Variants of an antibody Fv against pig alpha-2-HS-glycoprotein

The target is a cystatin fetuin-A-type domain of alpha-2-HS-glycoprotein from Sus scrofa.

Target sequence: KVCPNCPLLAPLNDSRVVHAAESALAAFNAQSNGSYLQLVEISRAQLVPLSASVSVEFAVAVTDCVAKEAYSPTKCNLLVEKQYGFCKGTVTAKVNEEDVAVTCTVFQTQPV

Starting Fv, with heavy and light chains each numbered sequentially: VH: QVQLVQSGAEVKKPGASVKVSCKAFGYDFTNYNIHWVRQAPGQGLEWVGWIIPDDGNTRYAQKFQGRVTMTRDTSISTAYMELSRLRSDDTAVYYCARSRGRNSVFGIKYWGQGTMVTVSS VL: DIQMTQSPSSVSASVGDRVTIACQASQSVSFFLNWYQQRPGKAPQLLIYKAESLLSGVPSRFSGSGSGTDFTLTINSLQPEDFATYYCQQGIVIPYTFGGGTKLEIK

Computed backbone of the complex, before any changes:
């Protein structure tokens, strides 16, 4: 019944989960050539205690800022016609480093 | 062990350009961003920008936009920073540095020795 | 840009003292706050990342705390090697910005 290295579903308000989502999104935005994204909500989280890994899935909203020009993120507004995306991130602690891996996809909501 | 080795000190006149090199050792050069941070004599630290060595993408602090160019040569694991139209307040030690992990949110752990650039007439 | 304000700008202390250095951000940086130590003539050295995580090899007398806009670095029982300049730095958004520094001097 106890699996020491199995992924464990985690409460979405766990500080490690929130921290992982914020780290993944900050990393994505810092390297993005697209729009600056804001966190909307975390939808899934897993902890792997022996691997010191936190995996998160979360929704994001597109802002009116270009990420590489978003020098004051509090001045970025959501688009009038809301546009959303979805991200998956993993924060992994390693000896002498801690890595963030993240991918995000923005959904194109077309009338047709 | 990770090591960054920079080119030697430079003395330049106002209006000139300077190009500082930063050779990386002990890790996969393309996997980590290279930051450039400067420090004027007796002053604090100022982030100039970074380059992603894998694709060559750059991010510059707004005050350096239009004057700084960061490049790299992945075949020799070397990053470069060129600053043009130099003026006396560009006098500083310029550091190249690598983050602790693949993202800056984990701090800037590995620093080069610094390159003193002096701009004087 | 996010402004990082450190206080005090300098502090004079004795070996064995406890010192606290404050850092305030002009807007929330969540937990993405790093602390560096810089000895004269040397490059900065990372001490603490993510506000409170000690880098491997950093003595346990160093600790960090805070989130959002207000952060502190505390050094318990100062040692001779701790006399240096300390910088905070936010890592949440470009341009990454540093505090003005706190010079810790021997009394």
């Amino acid at each position: 019944k106890v699996c020491p290295n199995c992924p464990l579903l985690a409460p979405l308000n766990d500080s490690r989960v929130v921290h992982a989502a914020e780290s993944a999104l900050a990393a994505f935005n810092a390297q993005s050539n697209g729009s600056y994204l804001q966190l909307v909500e975390i939808s899934r989280a897993q902890l792997v205690p022996l691997s010191a890994s936190v995996s998160v899935e979360f929704a994001v909203a597109v802002t009116d800022c270009v990420a590489k020009e978003a020098y004051s993120p509090t001045k970025c507004n959501l688009l009038v016609e809301k546009q959303y995306g979805f991200c998956k991130g993993t924060v992994t602690a390693k000896v002498n480093e801690e890595d963030v891996a993240v991918t995000c996809t923005v959904f194109q909501t077309q009338p047709v | 062990q990770v090591q960054l080795v920079q080119s030697g000190a430079e003395v330049k006149k106002p209006g000139a350009s300077v190009k500082v090199s930063c050779k990386a050792f002990g890790y996969d050069f393309t996997n980590y961003n290279i930051h450039w941070v400067r420090q004027a004599p007796g002053q604090g630290l100022e982030w100039v920008g970074w380059i992603i060595p894998d694709d060559g993408n750059t991010r510059y602090a707004q005050k350096f936009q239009g004057r700084v160019t960061m490049t790299r040569d992945t075949s020799i694991s070397t990053a470069y920073m060129e600053l043009s139209r130099l003026r006396s307040d560009d006098t500083a030690v310029y550091y190249c540095a690598r983050s602790r992990g693949r993202n800056s949110v984990f701090g800037i752990k590995y620093w080069g020795q610094g390159t003193m650039v002096t701009v004087s007439s | 840009d996010i402004q990082m304000t450190q206080s005090p700008s300098s502090v004079s202390a004795s070996v064995g003292d406890r010192v606290t250095i404050a850092c305030q951000a002009s807007q929330s940086v969540s937990f993405f706050l790093n602390w560096y130590q810089q000895r004269p003539g040397k490059a900065p050295q990372l001490l603490i990342y993510k506000a409170e995580s000690l880098l491997s090899g950093v003595p346990s007398r160093f600790s960090g705390s805070g989130s959002g806009t207000d952060f502190t670095l505390t050094i318990n029982s100062l040692q001779p090697e701790d006399f240096a300049t300390y910088y905070c730095q936010q890592g949440i958004v470009i341009p990454y910005t540093f505090g003005g520094g706190t010079k810790l001097e021997i009394k």

All structures and outcomes here come from computed predictions, and none is measured.

1. What is the expected affinity change for the heavy N57S + light K50N variant? Prediction: a large decrease from the parent, meaning the best design so far, here the starting Fv. Light K50 lies against target H19 and forms a salt bridge with target E98, while heavy N57 only grazes target N33. The variant cannot be placed reliably on the target. Losing the positive charge is a plausible cause, but either replacement could be responsible. The parent stays.

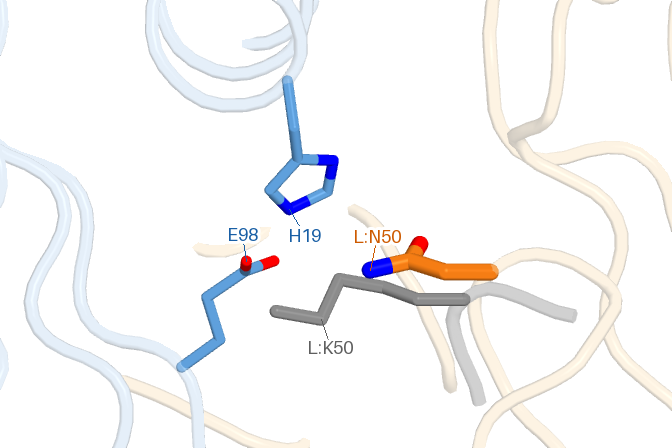
Light K50N beside target H19 and E98, with the old side chain gray, the new one orange and the target's residues blue. The close-ups each come from a single predicted structure, whose polar contacts are dashed; the text goes by what most predictions agree on, which may be fewer bonds.

2. Would light I94A disrupt binding to the target? Prediction: no, binding looks undisturbed. Isoleucine only brushes target K68, A70 and Y71, and alanine stays in faint contact with the last two. The larger side chain seems to contribute little in this setting. The parent is kept.

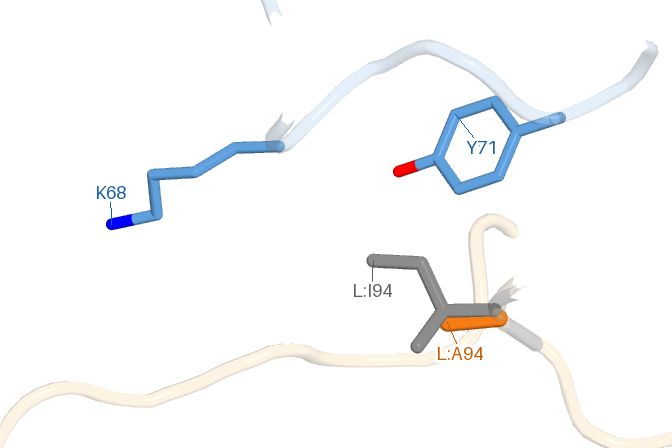
Light I94A with target K68 and Y71.

3. Does heavy I52N + light I94A weaken or strengthen the binder's grip? Prediction: it strengthens it. Heavy I52 rests against target Q31, whereas asparagine makes a hydrogen bond to it, pairing one amide with another. Heavy N57 also gains a bond to the backbone of target Q31, and light A94 remains marginal. Since light I94A alone changes little, the asparagine probably matters, though it may need the alanine alongside it. Both replacements enter the parent.

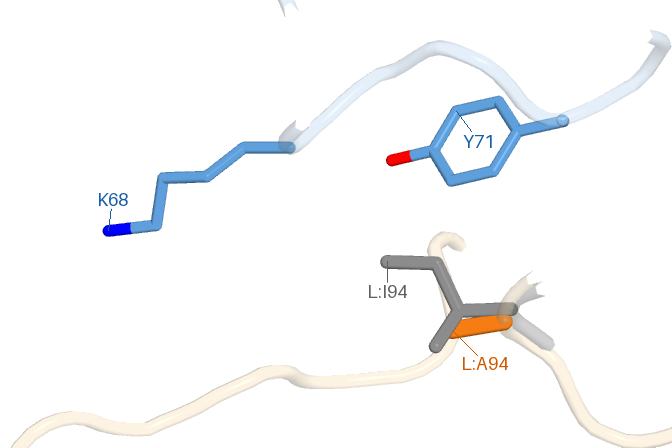
Light I94A near target K68 and Y71.

4. Does heavy R102K make the binder stick better to the target? Prediction: yes, it improves binding. Arginine and lysine both lie against target D99 and use their backbone to bond with target D99 and V100. Both also offer a positive charge to this acidic stretch, so the contacts do not explain the gain. This variant becomes the parent.

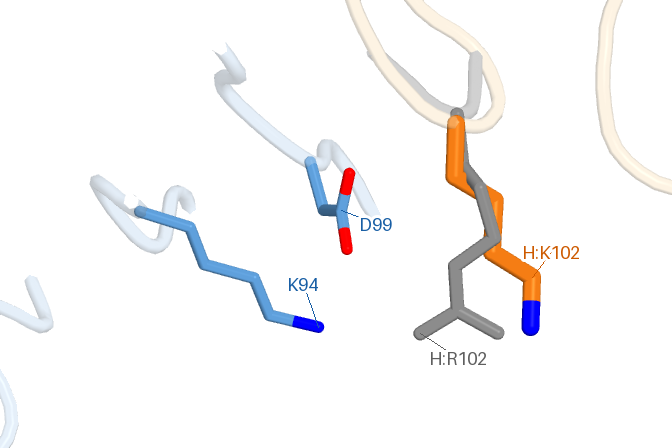
Heavy R102K with target K94 and D99.

5. What affinity change is expected for heavy K109D? Prediction: none to speak of. The lysine, in CDR-H3, leans on target N96, while the shorter aspartate finds no lasting contact. Either the lysine adds little, or new contacts compensate, such as a hydrogen bond from heavy Q62 to target Y71. The parent is unchanged.

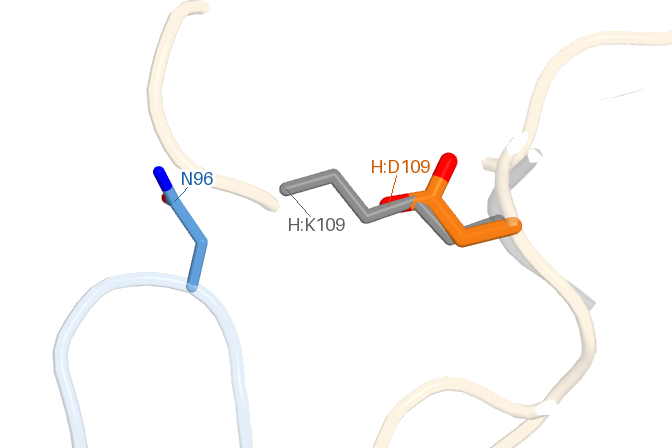
Heavy K109D with target N96.

6. Would heavy G101H + light Q27D disrupt binding? Prediction: yes, severely. Heavy G101 skims target E97, E98 and D99, whereas histidine presses on this strand and bonds to the backbone of target E98 and V100. Light D27, like the glutamine, bonds to target S72 and T74. Elsewhere, heavy W50 loses its hold on target A30 and Q31. Added bulk in CDR-H3 may shift the binder, although the two replacements cannot be separated. Neither is kept.

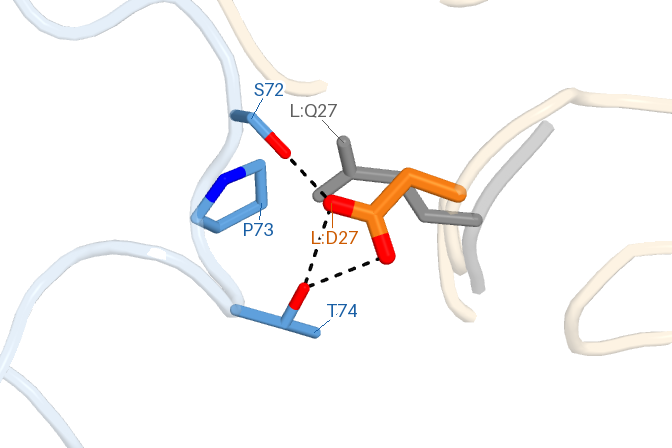
Light Q27D beside target S72, P73 and T74.

7. Does heavy K102S + heavy K109S loosen or tighten the grip on the target? Prediction: neither, the grip is essentially unchanged. Heavy S102 keeps the backbone bond to target D99 and adds one from its hydroxyl, but gives up the lysine's packing and the bond to target V100. Heavy S109 lets go of target N96. These two positive charges appear dispensable, and the parent stays.

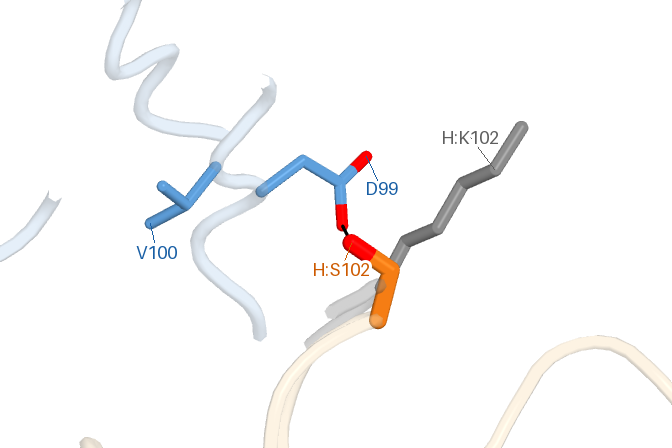
Heavy K102S with target D99 and V100.

8. Does heavy S104Y + heavy F106Q help the binder stick? Prediction: no, it makes binding much worse. Tyrosine turns a faint contact with target E98 into a hydrogen bond and lies against target E98 and V100. Glutamine, however, loses the phenylalanine's contacts with target S23 and A26, and the salt bridge from heavy R98 to target E97 disappears. Those small helix residues may suit a nonpolar ring, or the tyrosine may displace the loop. Both replacements are dropped.

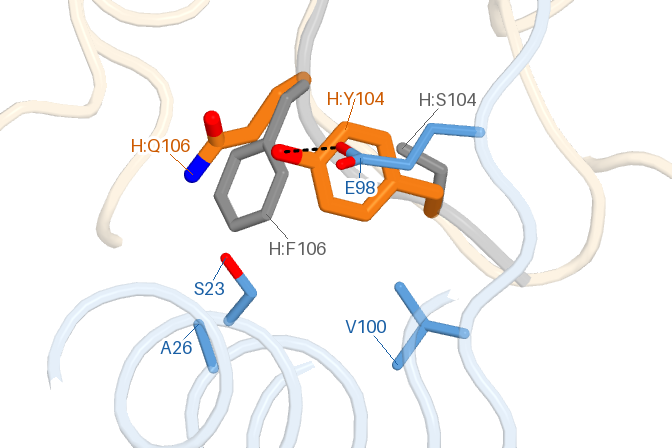
Heavy S104Y + heavy F106Q among target S23, A26, E98 and V100.

9. What is the expected affinity change for heavy K102R + light A94I? Prediction: a large decrease. Arginine keeps the lysine's contacts with target D99 and V100, and isoleucine meets target Y71 more fully than alanine does. Yet heavy N52 and N57 lose their bonds to target Q31, and heavy W50 leaves target A30. This variant is the starting Fv with only heavy I52N, so the asparagine's benefit seems to depend on its context. The parent stands.

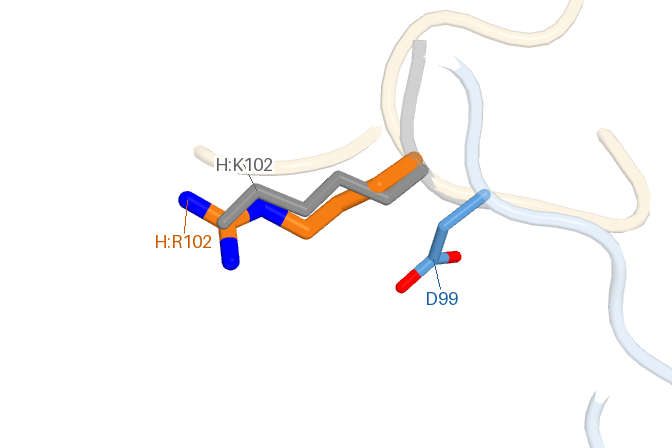
Heavy K102R with target D99.

10. Would heavy N57T + heavy R59Y disrupt binding to the target? Prediction: yes, binding is badly disrupted. In the parent, these CDR-H2 residues bond to the backbone of target A30, Q31 and S32, at the end of a helix. Tyrosine would remove a like-charge pairing with target K68, but arginine and asparagine may be better shaped to reach that backbone. With no dependable model of the variant's complex, this remains conjecture. The parent is retained.

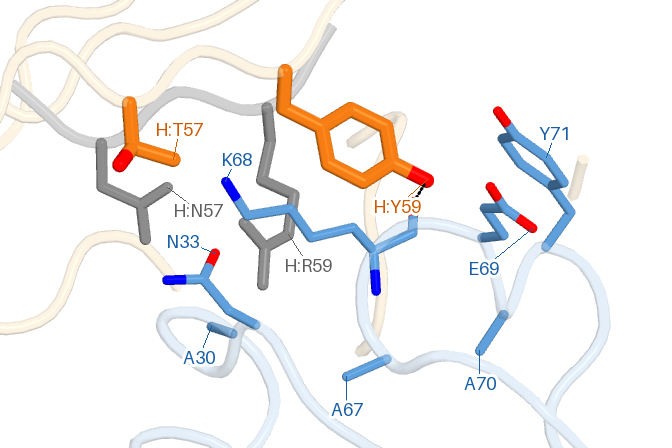
Heavy N57T + heavy R59Y with target A30, N33, A67, K68, E69, A70 and Y71.

11. Does heavy D28T + light S30R weaken or strengthen the grip? Prediction: it weakens it. Heavy position 28 makes no stable target contact with either side chain. At light position 30, a hydrogen bond to target E22 becomes a salt bridge. That looks attractive locally, but heavy Y32 loses its bond to target E97 and heavy N103 its bond to target Q31, which may outweigh it. Neither replacement is carried forward.

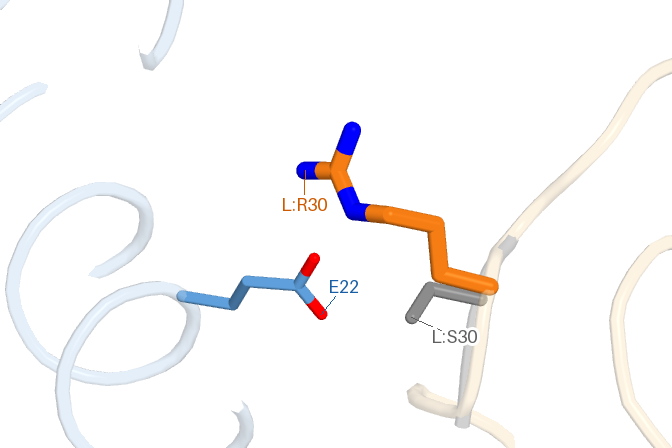
Light S30R beside target E22.

12. Does the binder stick better with heavy N103S + heavy K109Y? Prediction: no, binding is far worse. Heavy N103 bridges helix and strand, bonding to target Q31 and the backbone of target V100, whereas serine merely grazes target A27. Tyrosine preserves the lysine's contact with target N96. Heavy W50 and N52 also lose target Q31. The missing bridge is the likelier cause, though the tyrosine is not tested alone. The parent stays.

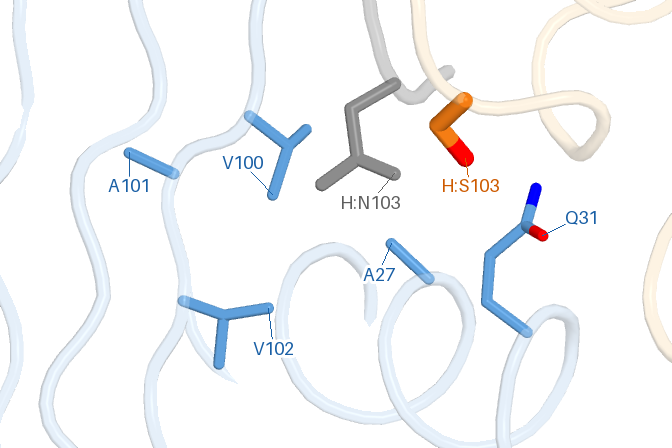
Heavy N103S with target A27, Q31, V100, A101 and V102.

13. How is affinity expected to change with heavy G101A + heavy K102S? Prediction: it falls steeply. Alanine presses on target E98, which glycine only brushes. Heavy S102 bonds to the backbone of target E98 and V100 and lacks the lysine's hold on target D99, while heavy R100 loses packing against target E97 and E98. Since this serine is tolerated in variant 7, crowding by the added methyl group is a reasonable suspect. The parent is kept.

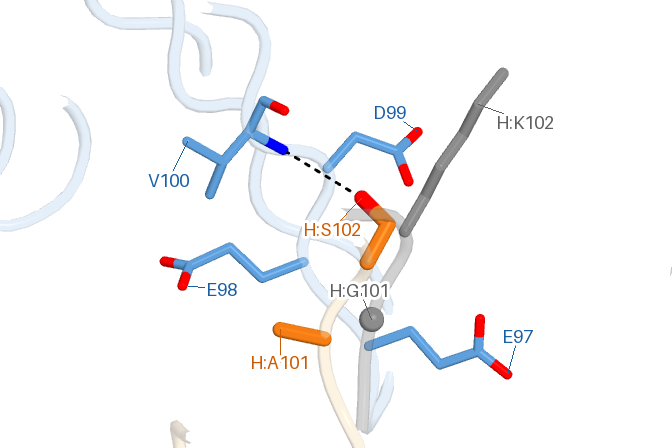
Heavy G101A + heavy K102S along target E97, E98, D99 and V100.

14. Would heavy W50F disrupt binding? Prediction: no, binding looks much the same. Phenylalanine covers target A30 and Q31 as tryptophan does, suggesting that a single aromatic ring is enough at this CDR-H2 position. Target Q31 loses a hydrogen bond from heavy N103 and gains one from heavy N33. The parent keeps its tryptophan.

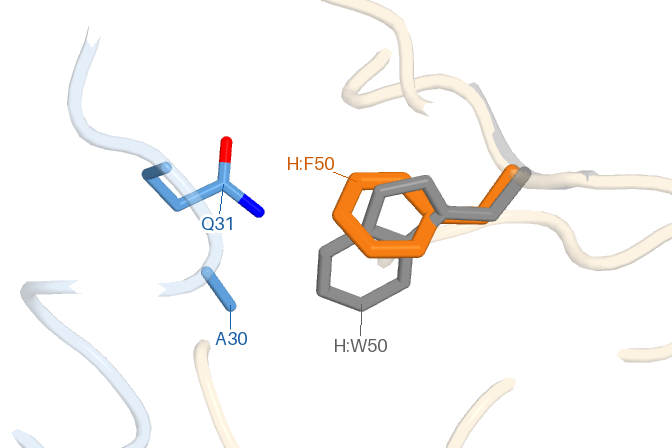
Heavy W50F with target A30 and Q31.

15. Is the grip weaker or stronger with heavy K102R + heavy S104T? Prediction: weaker. Arginine holds target D99 as lysine does, but here lacks the backbone bond to target V100. Threonine trades a glancing contact with target E98 for one with target A30, and heavy N103 loses its bond to target Q31. Variant 4 already favors lysine over arginine in this background, so the threonine's share is unclear. The parent is unchanged.

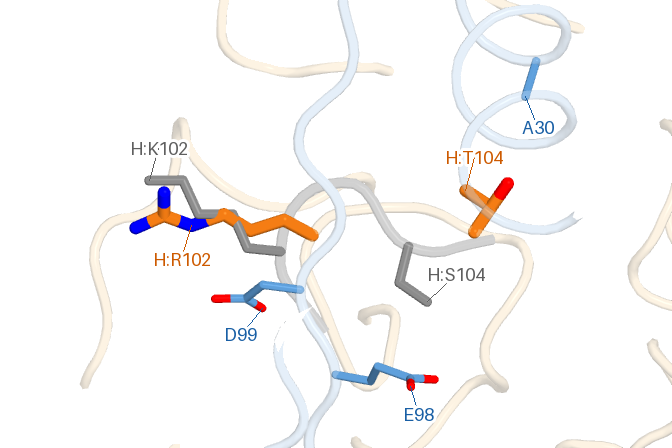
Heavy K102R + heavy S104T near target A30, E98 and D99.

16. Does heavy G101R + light F31S make the binder stick better? Prediction: no, it makes binding much worse. In the parent, heavy G101 skims the target's acidic strand and light F31 rests on target H19 and E22. No trustworthy bound arrangement emerges for the variant. Arginine may be too large despite its complementary charge, consistent with variants 6 and 13, but losing the aromatic ring could also matter. Neither replacement is kept.

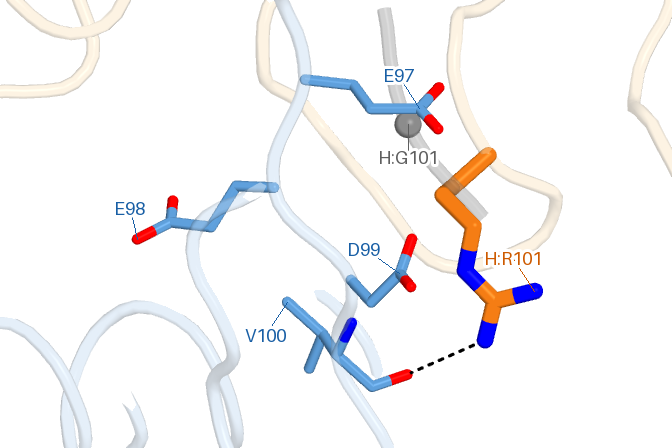
Heavy G101R with target E97, E98, D99 and V100.

17. What is the expected affinity change for heavy K102R + heavy K109L? Prediction: an increase. Arginine keeps the contacts with target D99 and V100, and leucine takes over the packing against target N96. Heavy R100 gains a bond to the backbone of target N96 but loses packing against target E98. Only the leucine distinguishes this design from the lower-ranked variant 3, so it earns the credit, perhaps because an uncharged, less flexible side chain settles better here. This variant becomes the parent.

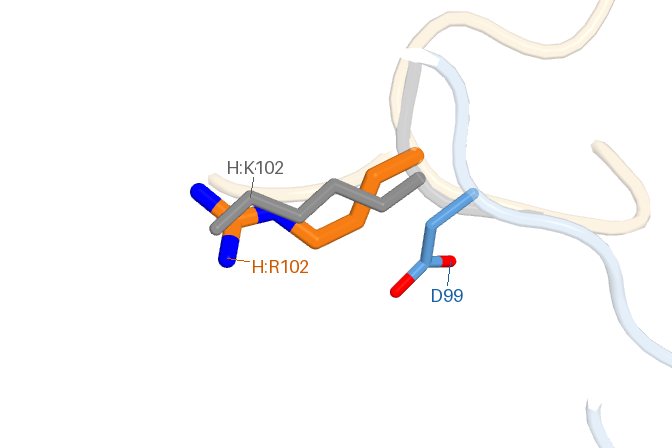
Heavy K102R beside target D99.

18. Would heavy V105T + light A94S disrupt binding to the target? Prediction: yes, binding is weakened. Valine sits against target A26, whereas threonine only skirts target A26 and A30. Light S94 stays as marginal as alanine near target A70 and Y71, but its neighbors light V93 and P95 lose contact with target Y36 and Y71, respectively. A hydroxyl may suit the alanine-rich helix face poorly, though either replacement could contribute. The parent stays.

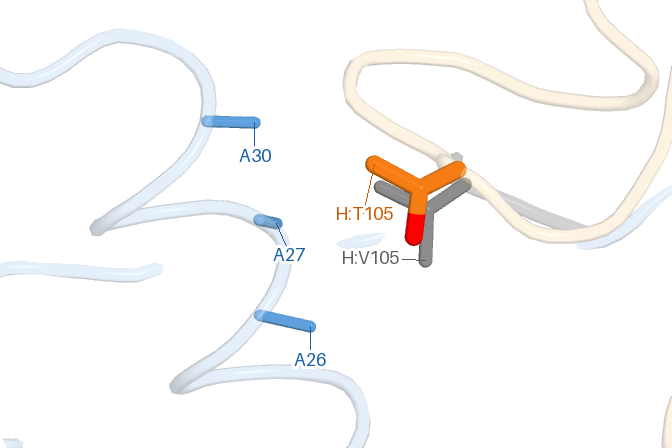
Heavy V105T with target A26, A27 and A30.

The best design overall is variant 17, which is predicted to bind far better than the starting Fv. It carries heavy I52N + heavy K109L + light I94A, with heavy position 102 back at arginine.

Final sequence: VH: QVQLVQSGAEVKKPGASVKVSCKAFGYDFTNYNIHWVRQAPGQGLEWVGWINPDDGNTRYAQKFQGRVTMTRDTSISTAYMELSRLRSDDTAVYYCARSRGRNSVFGILYWGQGTMVTVSS VL: DIQMTQSPSSVSASVGDRVTIACQASQSVSFFLNWYQQRPGKAPQLLIYKAESLLSGVPSRFSGSGSGTDFTLTINSLQPEDFATYYCQQGIVAPYTFGGGTKLEIK

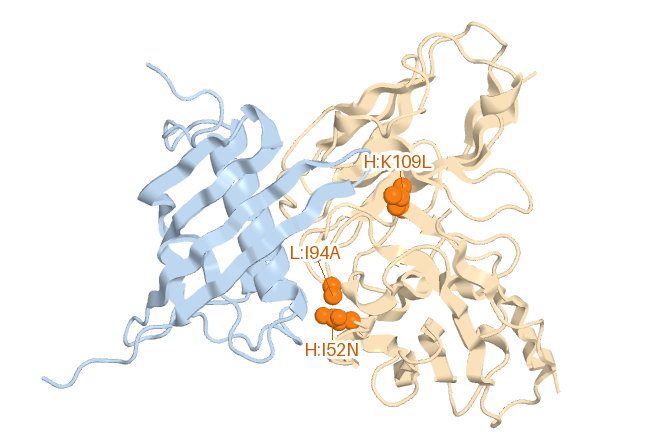
The whole final complex, with the target pale blue, the binder pale orange and the side chains that differ from the start as orange spheres.

The predictions favor a binder that meets the target's acidic strand with positive charge and hydrogen bonds. Heavy R98 pairs with target E97, heavy R100 and light K50 pair with target E98, and heavy N103 bonds to the backbone of target V100. Heavy position 102 bonds through its own backbone and accepts arginine, lysine or serine, depending on context. Beside target N96, leucine is the favored residue at heavy position 109.

Along the target helix, the models favor nonpolar and aromatic side chains: heavy V105 and F106, light F31 and F32, and tryptophan or phenylalanine at heavy position 50. The helix end around target Q31 suits hydrogen bond donors, namely heavy N52, N57 and R59. Light Q27, V93 and P95 hold the stretch from target Y71 to T74, with a small alanine preferred at light position 94 alongside heavy N52.

The predictions argue against enlarging heavy G101, shortening heavy N103, making the helix contacts polar, or giving up light K50 or the heavy N57 and R59 pair, although each warning rests on paired replacements. They also suggest that a new salt bridge or hydrogen bond is worth little when established contacts elsewhere are lost with it.